Engineer: The target is a Mycobacterium protein containing a transcription elongation factor GreA/GreB C-terminal domain, with this sequence: MARHDPHAGDGRGAVPIAQAGMLLTIGYETGETETFLLGRRAGKDAGVKVYSTLSPLGHAIAGAKVGEQRVYSMPQGPEHRVTLIDAVPYTARLTA

The starting design is a 65-residue minibinder: GKSIEEYLIEAFKKSYPELFEELVEMIKAGKSEKEVRKYFERFSDHDKKVLKKYYPLIKRYLKKQ

Here is the predicted structure of the unmutated complex.
């Protein structure tokens, strides 16, 4: 059962999405931006801010396409709006 | 029935079940304040405010069991 599937993972023309392992840039309602690695519970990475996929922000932004706005709130809490500005695969390589 | 705290904890657990279980595990393991604050660094400033609200509620709830 050897598989060559030219459709699997073909990002040609596709807008990048937020998912674990991506370096994300988001915009807040204030106009501020933030760049971080979206990570799973385990693991850490030096020199890069890592936010948990388990967090309210992580839940809200997961699956968003670049340009998409996501909104979330907590019980009896304020509404938060974030926009995905950029998503690129993250590699742990340091530049020399 | 339910107290305000129980309602908030139930809503939090329903919305973020995996995060809830991580917090419960940390409380049961007796994680130090320093360890808890280091864990909170994996969260945005907005989400840290949520954690700071809910962590003591969950801790109090578990002691009442």
């Amino acid at each position: 059962m050897a598989r060559h599937d030219p459709h699997a993972g073909d990002g040609r023309g596709a807008v990048p999405i937020a998912q674990a392992g991506m370096l994300l840039t988001i915009g807040y309602e204030t106009g501020e931006t933030e760049t971080f690695l979206l990570g799973r519970r385990a693991g850490k990475d030096a020199g890069v801010k890592v936010y948990s996929t388990l967090s309210p922000l992580g839940h809200a932004i997961a699956g968003a396409k670049v340009g998409e706005q996501r909104v979330y709130s907590m019980p009896q809490g304020p509404e938060h709006r974030v926009t995905l500005i950029d998503a690129v695969p993250y590699t742990a390589r340091l530049t020399a | 029935g339910k107290s305000i705290e129980e309602y908030l904890i139930e809503a939090f657990k329903k919305s973020y079940p995996e995060l809830f279980e991580e917090l419960v595990e940390m409380i049961k393991a007796g994680k130090s304040e320093k360890e808890v604050r280091k864990y909170f660094e994996r969260f945005s400033d907005h989400d840290k405010k949520v954690l700071k609200k809910y962590y003591p509620l969950i801790k109090r709830y578990l002691k009442k069991q």

How does it sit?

Analyst: All structures and binding outcomes here are computational predictions, with nothing measured. The binder's first helix lies against target Met74, Pro75 and Gln76, and its second touches Leu54. Binder Arg42 pairs backbone to backbone with the target strand at Ser52. The following loop and fourth helix cover target Tyr51, Ser55, Pro56 and Leu57, reaching Tyr28, Met74 and His80.

Engineer: What does Tyr16Phe+Ser44Thr do to the binder? Both are loop positions, with Tyr16 against target Pro56, His59 and Met74, and Ser44 against Tyr51.

Analyst: It ranks lower than the start, which stays the working design. Both new residues keep the same partners, while binder His46 loses target Tyr28. The missing hydroxyl or the branched threonine could be responsible, but this pair cannot separate them.

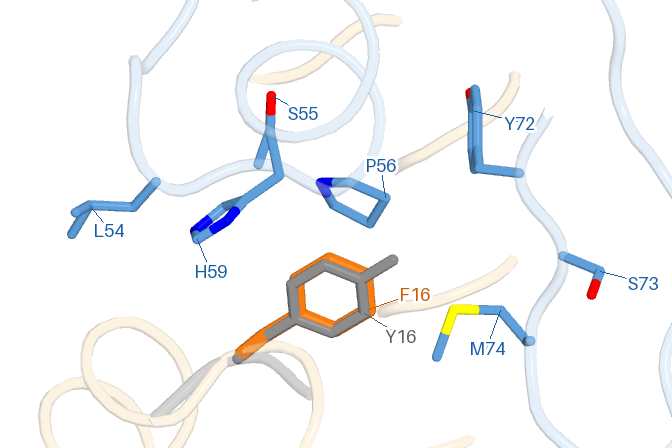
Tyr16Phe near target Pro56, His59 and Met74, with the old side chain gray, the new one orange and target residues blue. The close-ups each come from a single predicted structure, whose polar contacts are dashed; the text follows the consensus of the predictions, so the two can differ.

Engineer: And Leu19Met+Arg42Gln? Leu19, in the second helix, grazes target Leu54 and Pro56. Arg42, in the third, packs against Arg41 and Ser52 and hydrogen-bonds to the backbone of Arg40, Arg41 and Ser52.

Analyst: Predicted affinity decreases sharply, and no reliable binding arrangement emerges. Glutamine may be too short to replace arginine's contacts, though the methionine could also contribute.

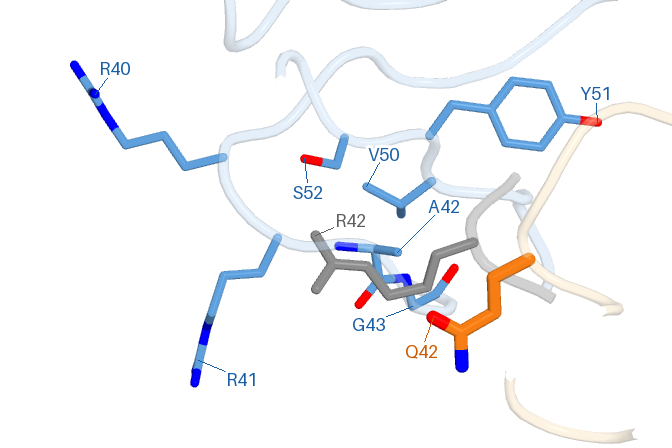
Arg42Gln beside target Arg40, Arg41 and Ser52.

Engineer: How about Tyr16Gly+Tyr54Ser? Both tyrosines touch target Met74, Tyr54 from the fourth helix, and Tyr16 also meets Pro56 and His59.

Analyst: The pair is predicted to be very harmful, leaving the binder's placement uncertain. Removing both rings probably strips nonpolar cover from Met74 and its surroundings.

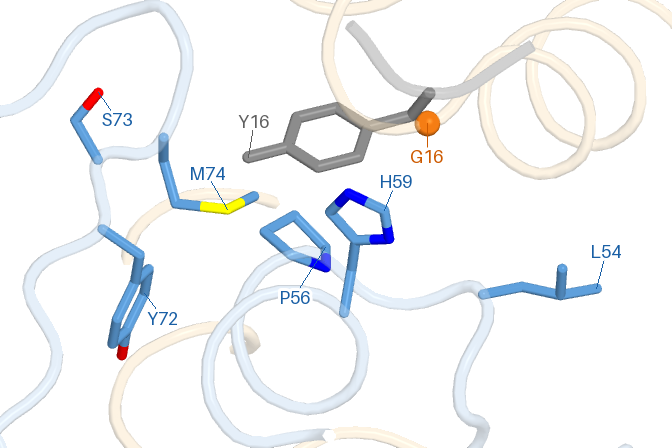
Tyr16Gly with target Pro56, His59 and Met74.

Engineer: Arg42Lys changes the residue that reaches the backbone of target Arg40 and Arg41. What happens?

Analyst: The modelled interaction gets weaker. Lysine only packs against target Ala42, and the hydrogen bonds go, including the Ser52 pairing. Binder Glu22 and Phe43 also lose contacts. Positive charge alone seems insufficient, and arginine's flat, hydrogen-bonding tip may be what suits this site.

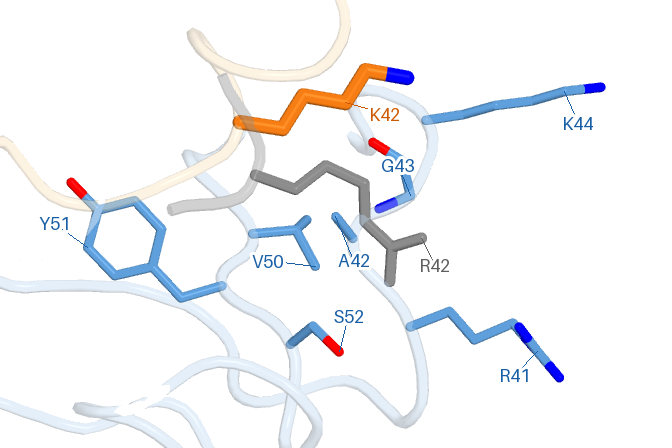
Arg42Lys near target Arg41, Ala42 and Ser52.

Engineer: What about Tyr16Asn, at the ring resting on target Pro56, His59 and Met74?

Analyst: It ranks far lower, with no dependable model of the complex. A short polar amide presumably cannot cover that largely nonpolar patch, which fits the poor showing of the design containing Gly16.

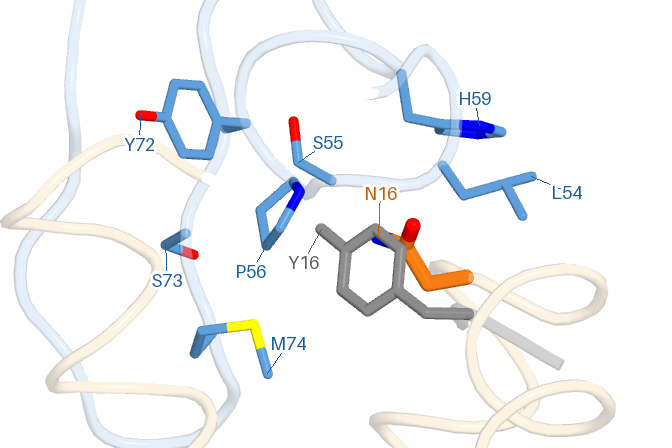
Tyr16Asn among target Pro56, His59 and Met74.

Engineer: Tyr54Phe removes the hydroxyl from another ring on target Met74. How does that fare?

Analyst: It is predicted to be harmless but brings no gain, so we keep tyrosine. Phenylalanine only brushes Met74, suggesting that neither the hydroxyl nor close packing here matters much.

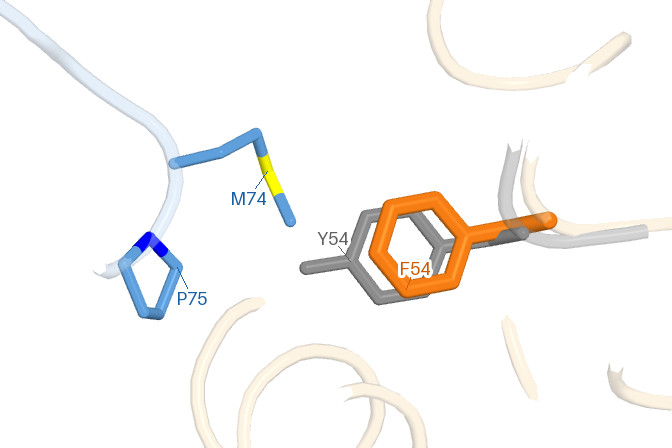
Tyr54Phe next to target Met74 and Pro75.

Engineer: Glu22, in the second helix, lies against target Leu54. What comes of Glu22Phe?

Analyst: It is predicted to destabilize the complex greatly. Phenylalanine still touches Leu54 and binder Arg42 gains target Val50, but binder Glu18 loses Leu54 and His46 loses Tyr28. The ring might shift the binder, although these contacts hardly explain so large a drop.

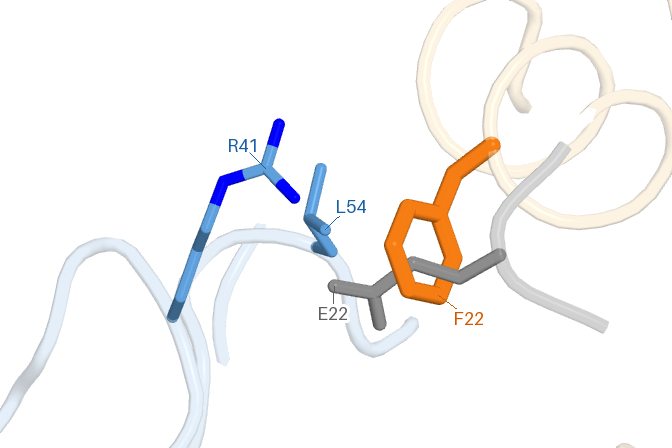
Glu22Phe near target Arg41 and Leu54.

Engineer: And Arg42Tyr, where arginine contacts target Arg40, Arg41 and Ser52?

Analyst: Predicted affinity increases, and this becomes the working design. Tyrosine keeps the Ser52 backbone pairing, packs against target Gly43 and Val50, and hydrogen-bonds to the Gly43 backbone. Like arginine, it offers a flat surface with a hydrogen-bonding tip, which may be why it does better than lysine.

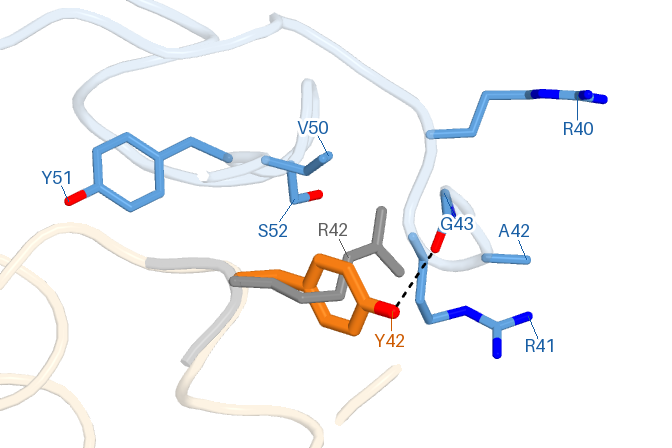
Arg42Tyr with target Arg41, Gly43, Val50 and Ser52.

Engineer: In that design, Asp47 of the fourth helix touches target Pro56 and hydrogen-bonds to the Leu57 backbone. What does Asp47Glu do?

Analyst: The ranking is about the same, so aspartate stays. Glutamate preserves both interactions, while binder His46 gains a hydrogen bond to target Tyr72 and Leu8 loses Pro75. Either acid seems able to accept a hydrogen bond from the backbone NH near the start of this target helix.

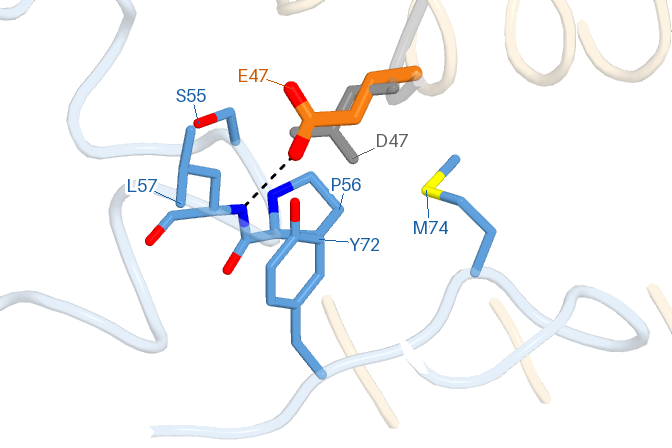
Asp47Glu beside target Pro56, Leu57 and Tyr72.

Engineer: What of Tyr42Gly+Ser44Pro? Tyr42 contacts target Gly43, Val50 and Ser52, and Ser44 touches Tyr51.

Analyst: The modelled interaction gets much weaker. Glycine barely reaches the target and the Ser52 pairing disappears, although proline packs against Tyr51 and Leu57 and binder Asp47 gains a hydrogen bond to target Tyr72. Losing the ring is a plausible cause, but proline could also constrain the loop badly.

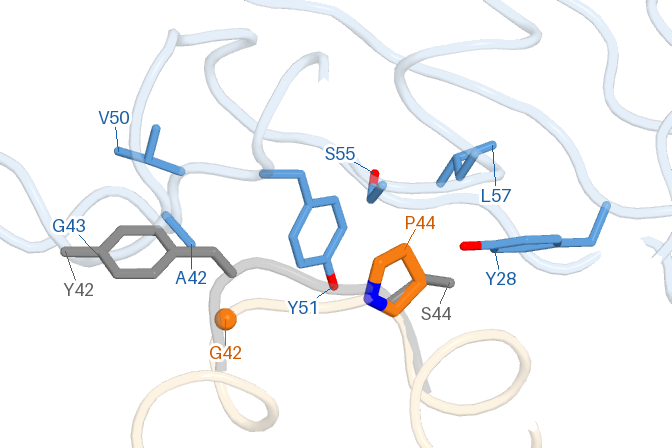
Tyr42Gly+Ser44Pro near target Val50, Tyr51 and Leu57.

Engineer: How does Asp47Phe fare, at the acid facing target Pro56 and the Leu57 backbone?

Analyst: This replacement is predicted to be very harmful, and the binder finds no convincing position. A phenyl ring cannot accept the backbone hydrogen bond as the acids do, and it may crowd the site.

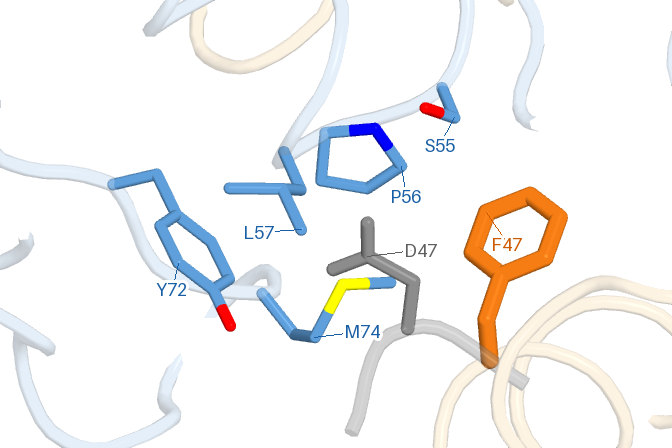
Asp47Phe with target Ser55, Pro56 and Leu57.

Engineer: Consider Ser44Lys+Asp47Glu. Ser44 touches target Tyr51, and Asp47 meets Pro56 and Leu57.

Analyst: The pair is predicted to stabilize the complex, and both join Tyr42 in the working design. Lys44 lies along target Tyr51 and Leu57, hydrogen-bonds to Tyr28 and forms a salt bridge with Glu34. Glu47 keeps the aspartate's contacts and adds Met74. Elsewhere, binder Glu41 gains a backbone hydrogen bond to target Lys49, and Tyr16 moves from Met74 to Pro75, which Leu8 and Ala11 leave. Since Asp47Glu alone changes little, lysine probably drives the gain, though it may need the glutamate.

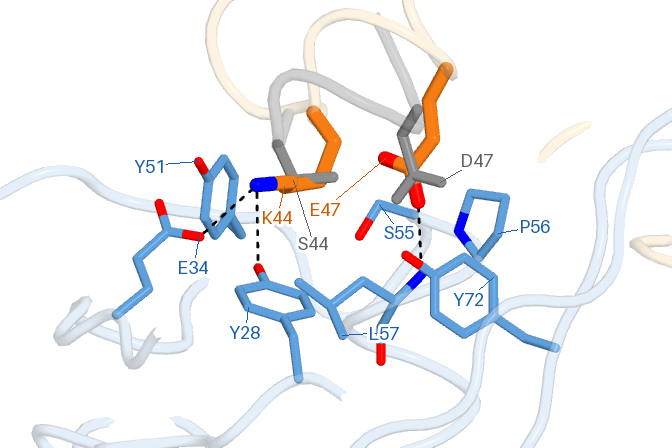
Ser44Lys+Asp47Glu among target Tyr28, Glu34, Tyr51 and Leu57.

Engineer: Then what about Lys44Ile, at the residue contacting target Tyr28, Glu34, Tyr51 and Leu57?

Analyst: Predicted affinity decreases steeply. Isoleucine retains the packing on Tyr51 and Leu57 but loses the salt bridge and the Tyr28 hydrogen bond, and binder Glu41 lets go of target Lys49. This suggests that lysine's charged tip supplies something nonpolar packing cannot.

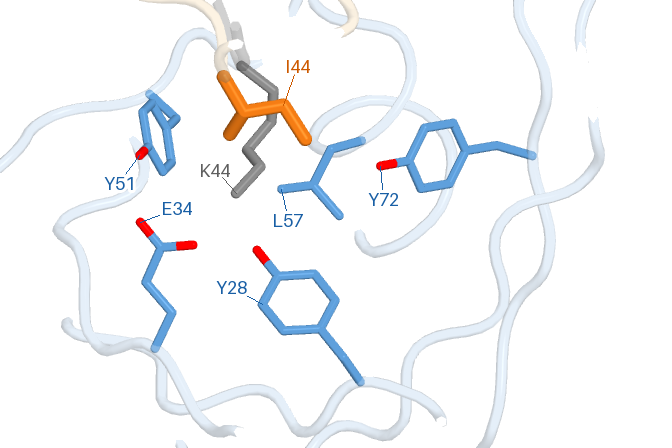
Lys44Ile near target Tyr28, Glu34 and Tyr51.

Engineer: Glu47 touches target Pro56 and Met74 and bonds to the Leu57 backbone. What happens with Glu47Ser?

Analyst: It ranks far below the working design, without a trustworthy docked structure. Serine is uncharged and probably too short to reach that backbone.

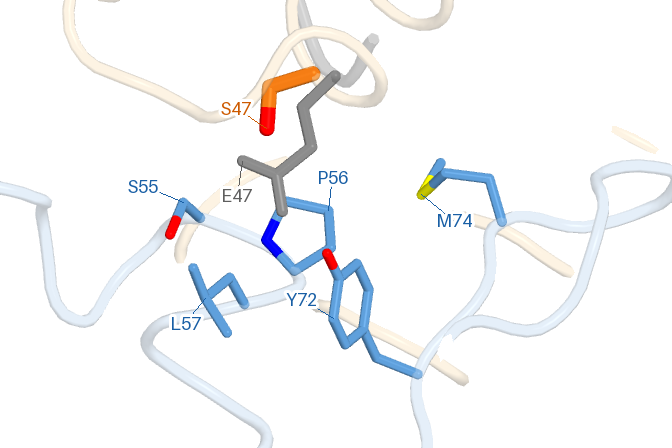
Glu47Ser beside target Pro56, Leu57 and Met74.

Engineer: And Phe12Leu in the first helix, where the ring now rests on target Pro75?

Analyst: It is predicted to be harmful. Leucine still touches Pro75, and binder Phe43 and Leu51 gain contacts, but the bond from binder Glu41 to target Lys49 goes. A flat ring may fit the proline better or support the binder's own helices, though the contacts leave this open.

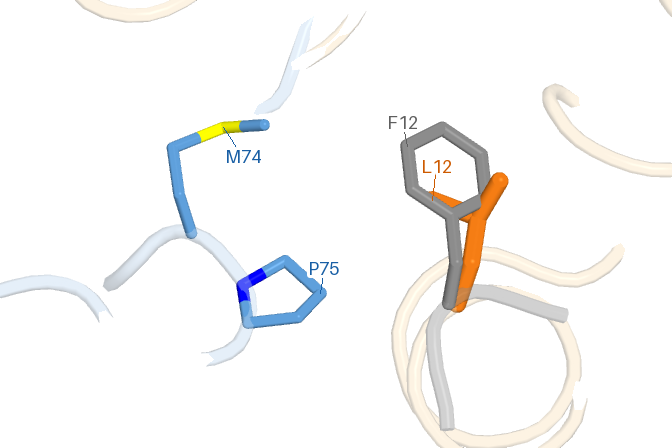
Phe12Leu next to target Met74 and Pro75.

Engineer: Glu47Gln puts an amide in place of the acid contacting target Pro56, Leu57 and Met74. What is the result?

Analyst: The modelled interaction gets far weaker, and the binder's position becomes unreliable. Glutamine has nearly the same size and reach, so negative charge is probably what counts. That fits aspartate and glutamate both serving here while serine and phenylalanine do not.

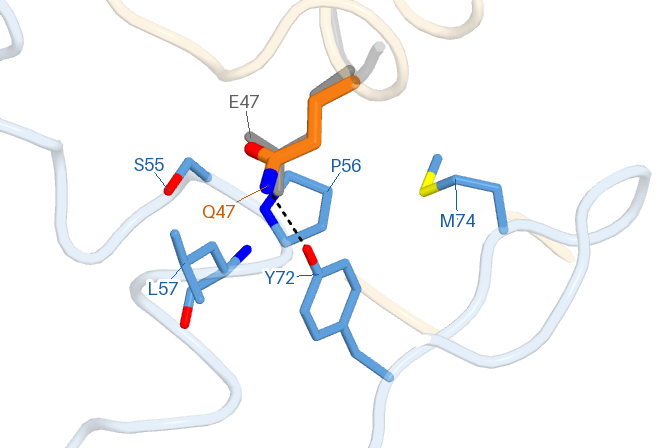
Glu47Gln with target Pro56, Leu57 and Met74.

Engineer: What does Phe43Leu do? That loop residue lies against target Ser55 and Pro56.

Analyst: It is predicted to destabilize the complex severely. Leucine keeps Ser55 but loses Pro56. Despite some new packing elsewhere, binder Tyr42 loses target Val50 and its Ser52 pairing, and Glu41 loses target Lys49. The ring likely holds this stretch of binder in line with the target strand.

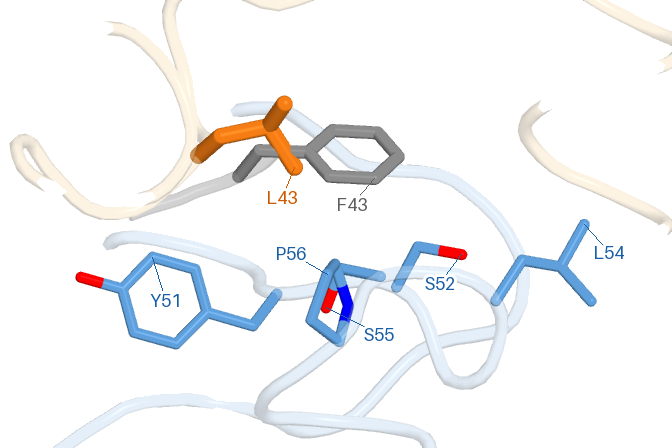
Phe43Leu near target Ser52, Ser55 and Pro56.

Engineer: How about Glu18Lys, in the second helix, where glutamate only skims target Leu54?

Analyst: Predicted affinity is essentially unchanged, so we keep glutamate. Lysine is just as marginal against Leu54, and binder Tyr42 loses its packing on target Ala42. Position 18 seems too peripheral for its charge to matter much.

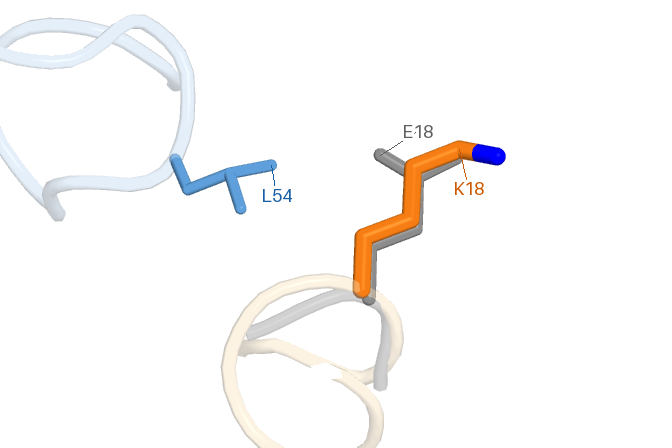
Glu18Lys beside target Leu54.

Engineer: Which design comes out best overall?

Analyst: The one carrying Arg42Tyr+Ser44Lys+Asp47Glu, which ranks far higher than the start and has a confidently predicted interface. Its sequence is: GKSIEEYLIEAFKKSYPELFEELVEMIKAGKSEKEVRKYFEYFKDHEKKVLKKYYPLIKRYLKKQ

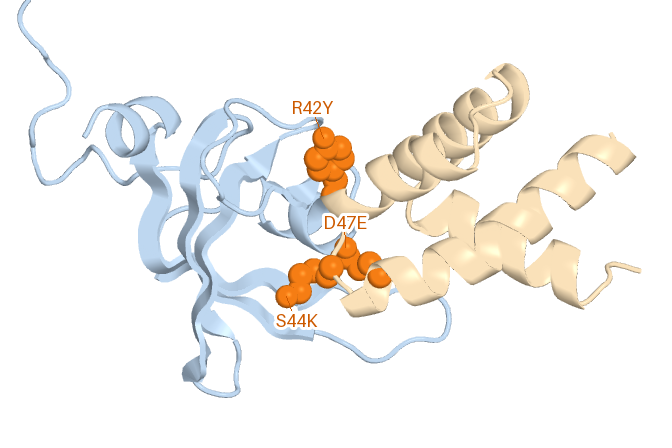
The whole final complex, with the target pale blue, the binder pale orange and the side chains that differ from the start as orange spheres.

Engineer: So what does this target want from a binder?

Analyst: The predictions favor an interface built around binder positions 42 to 47. At 42, they prefer tyrosine, packing on target Val50 while its backbone pairs with Ser52. At 43, they favor phenylalanine over Ser55 and Pro56. At 44, they favor lysine, whose long chain crosses Tyr51 and Leu57 to bring a positive charge to Glu34 and Tyr28. Position 47 appears to need an acid facing the Leu57 backbone, with glutamate in the best design. Beyond that stretch, they favor the rings of Phe12 and Tyr16 against the target's Pro56, His59 and Pro75 region.

Lysine at 18 and phenylalanine at 54 look tolerable. The predictions argue against neutral residues at 47, isoleucine at 44, lysine at 42, phenylalanine at 22, and exchanging the rings at 12, 16 or 43 for smaller side chains.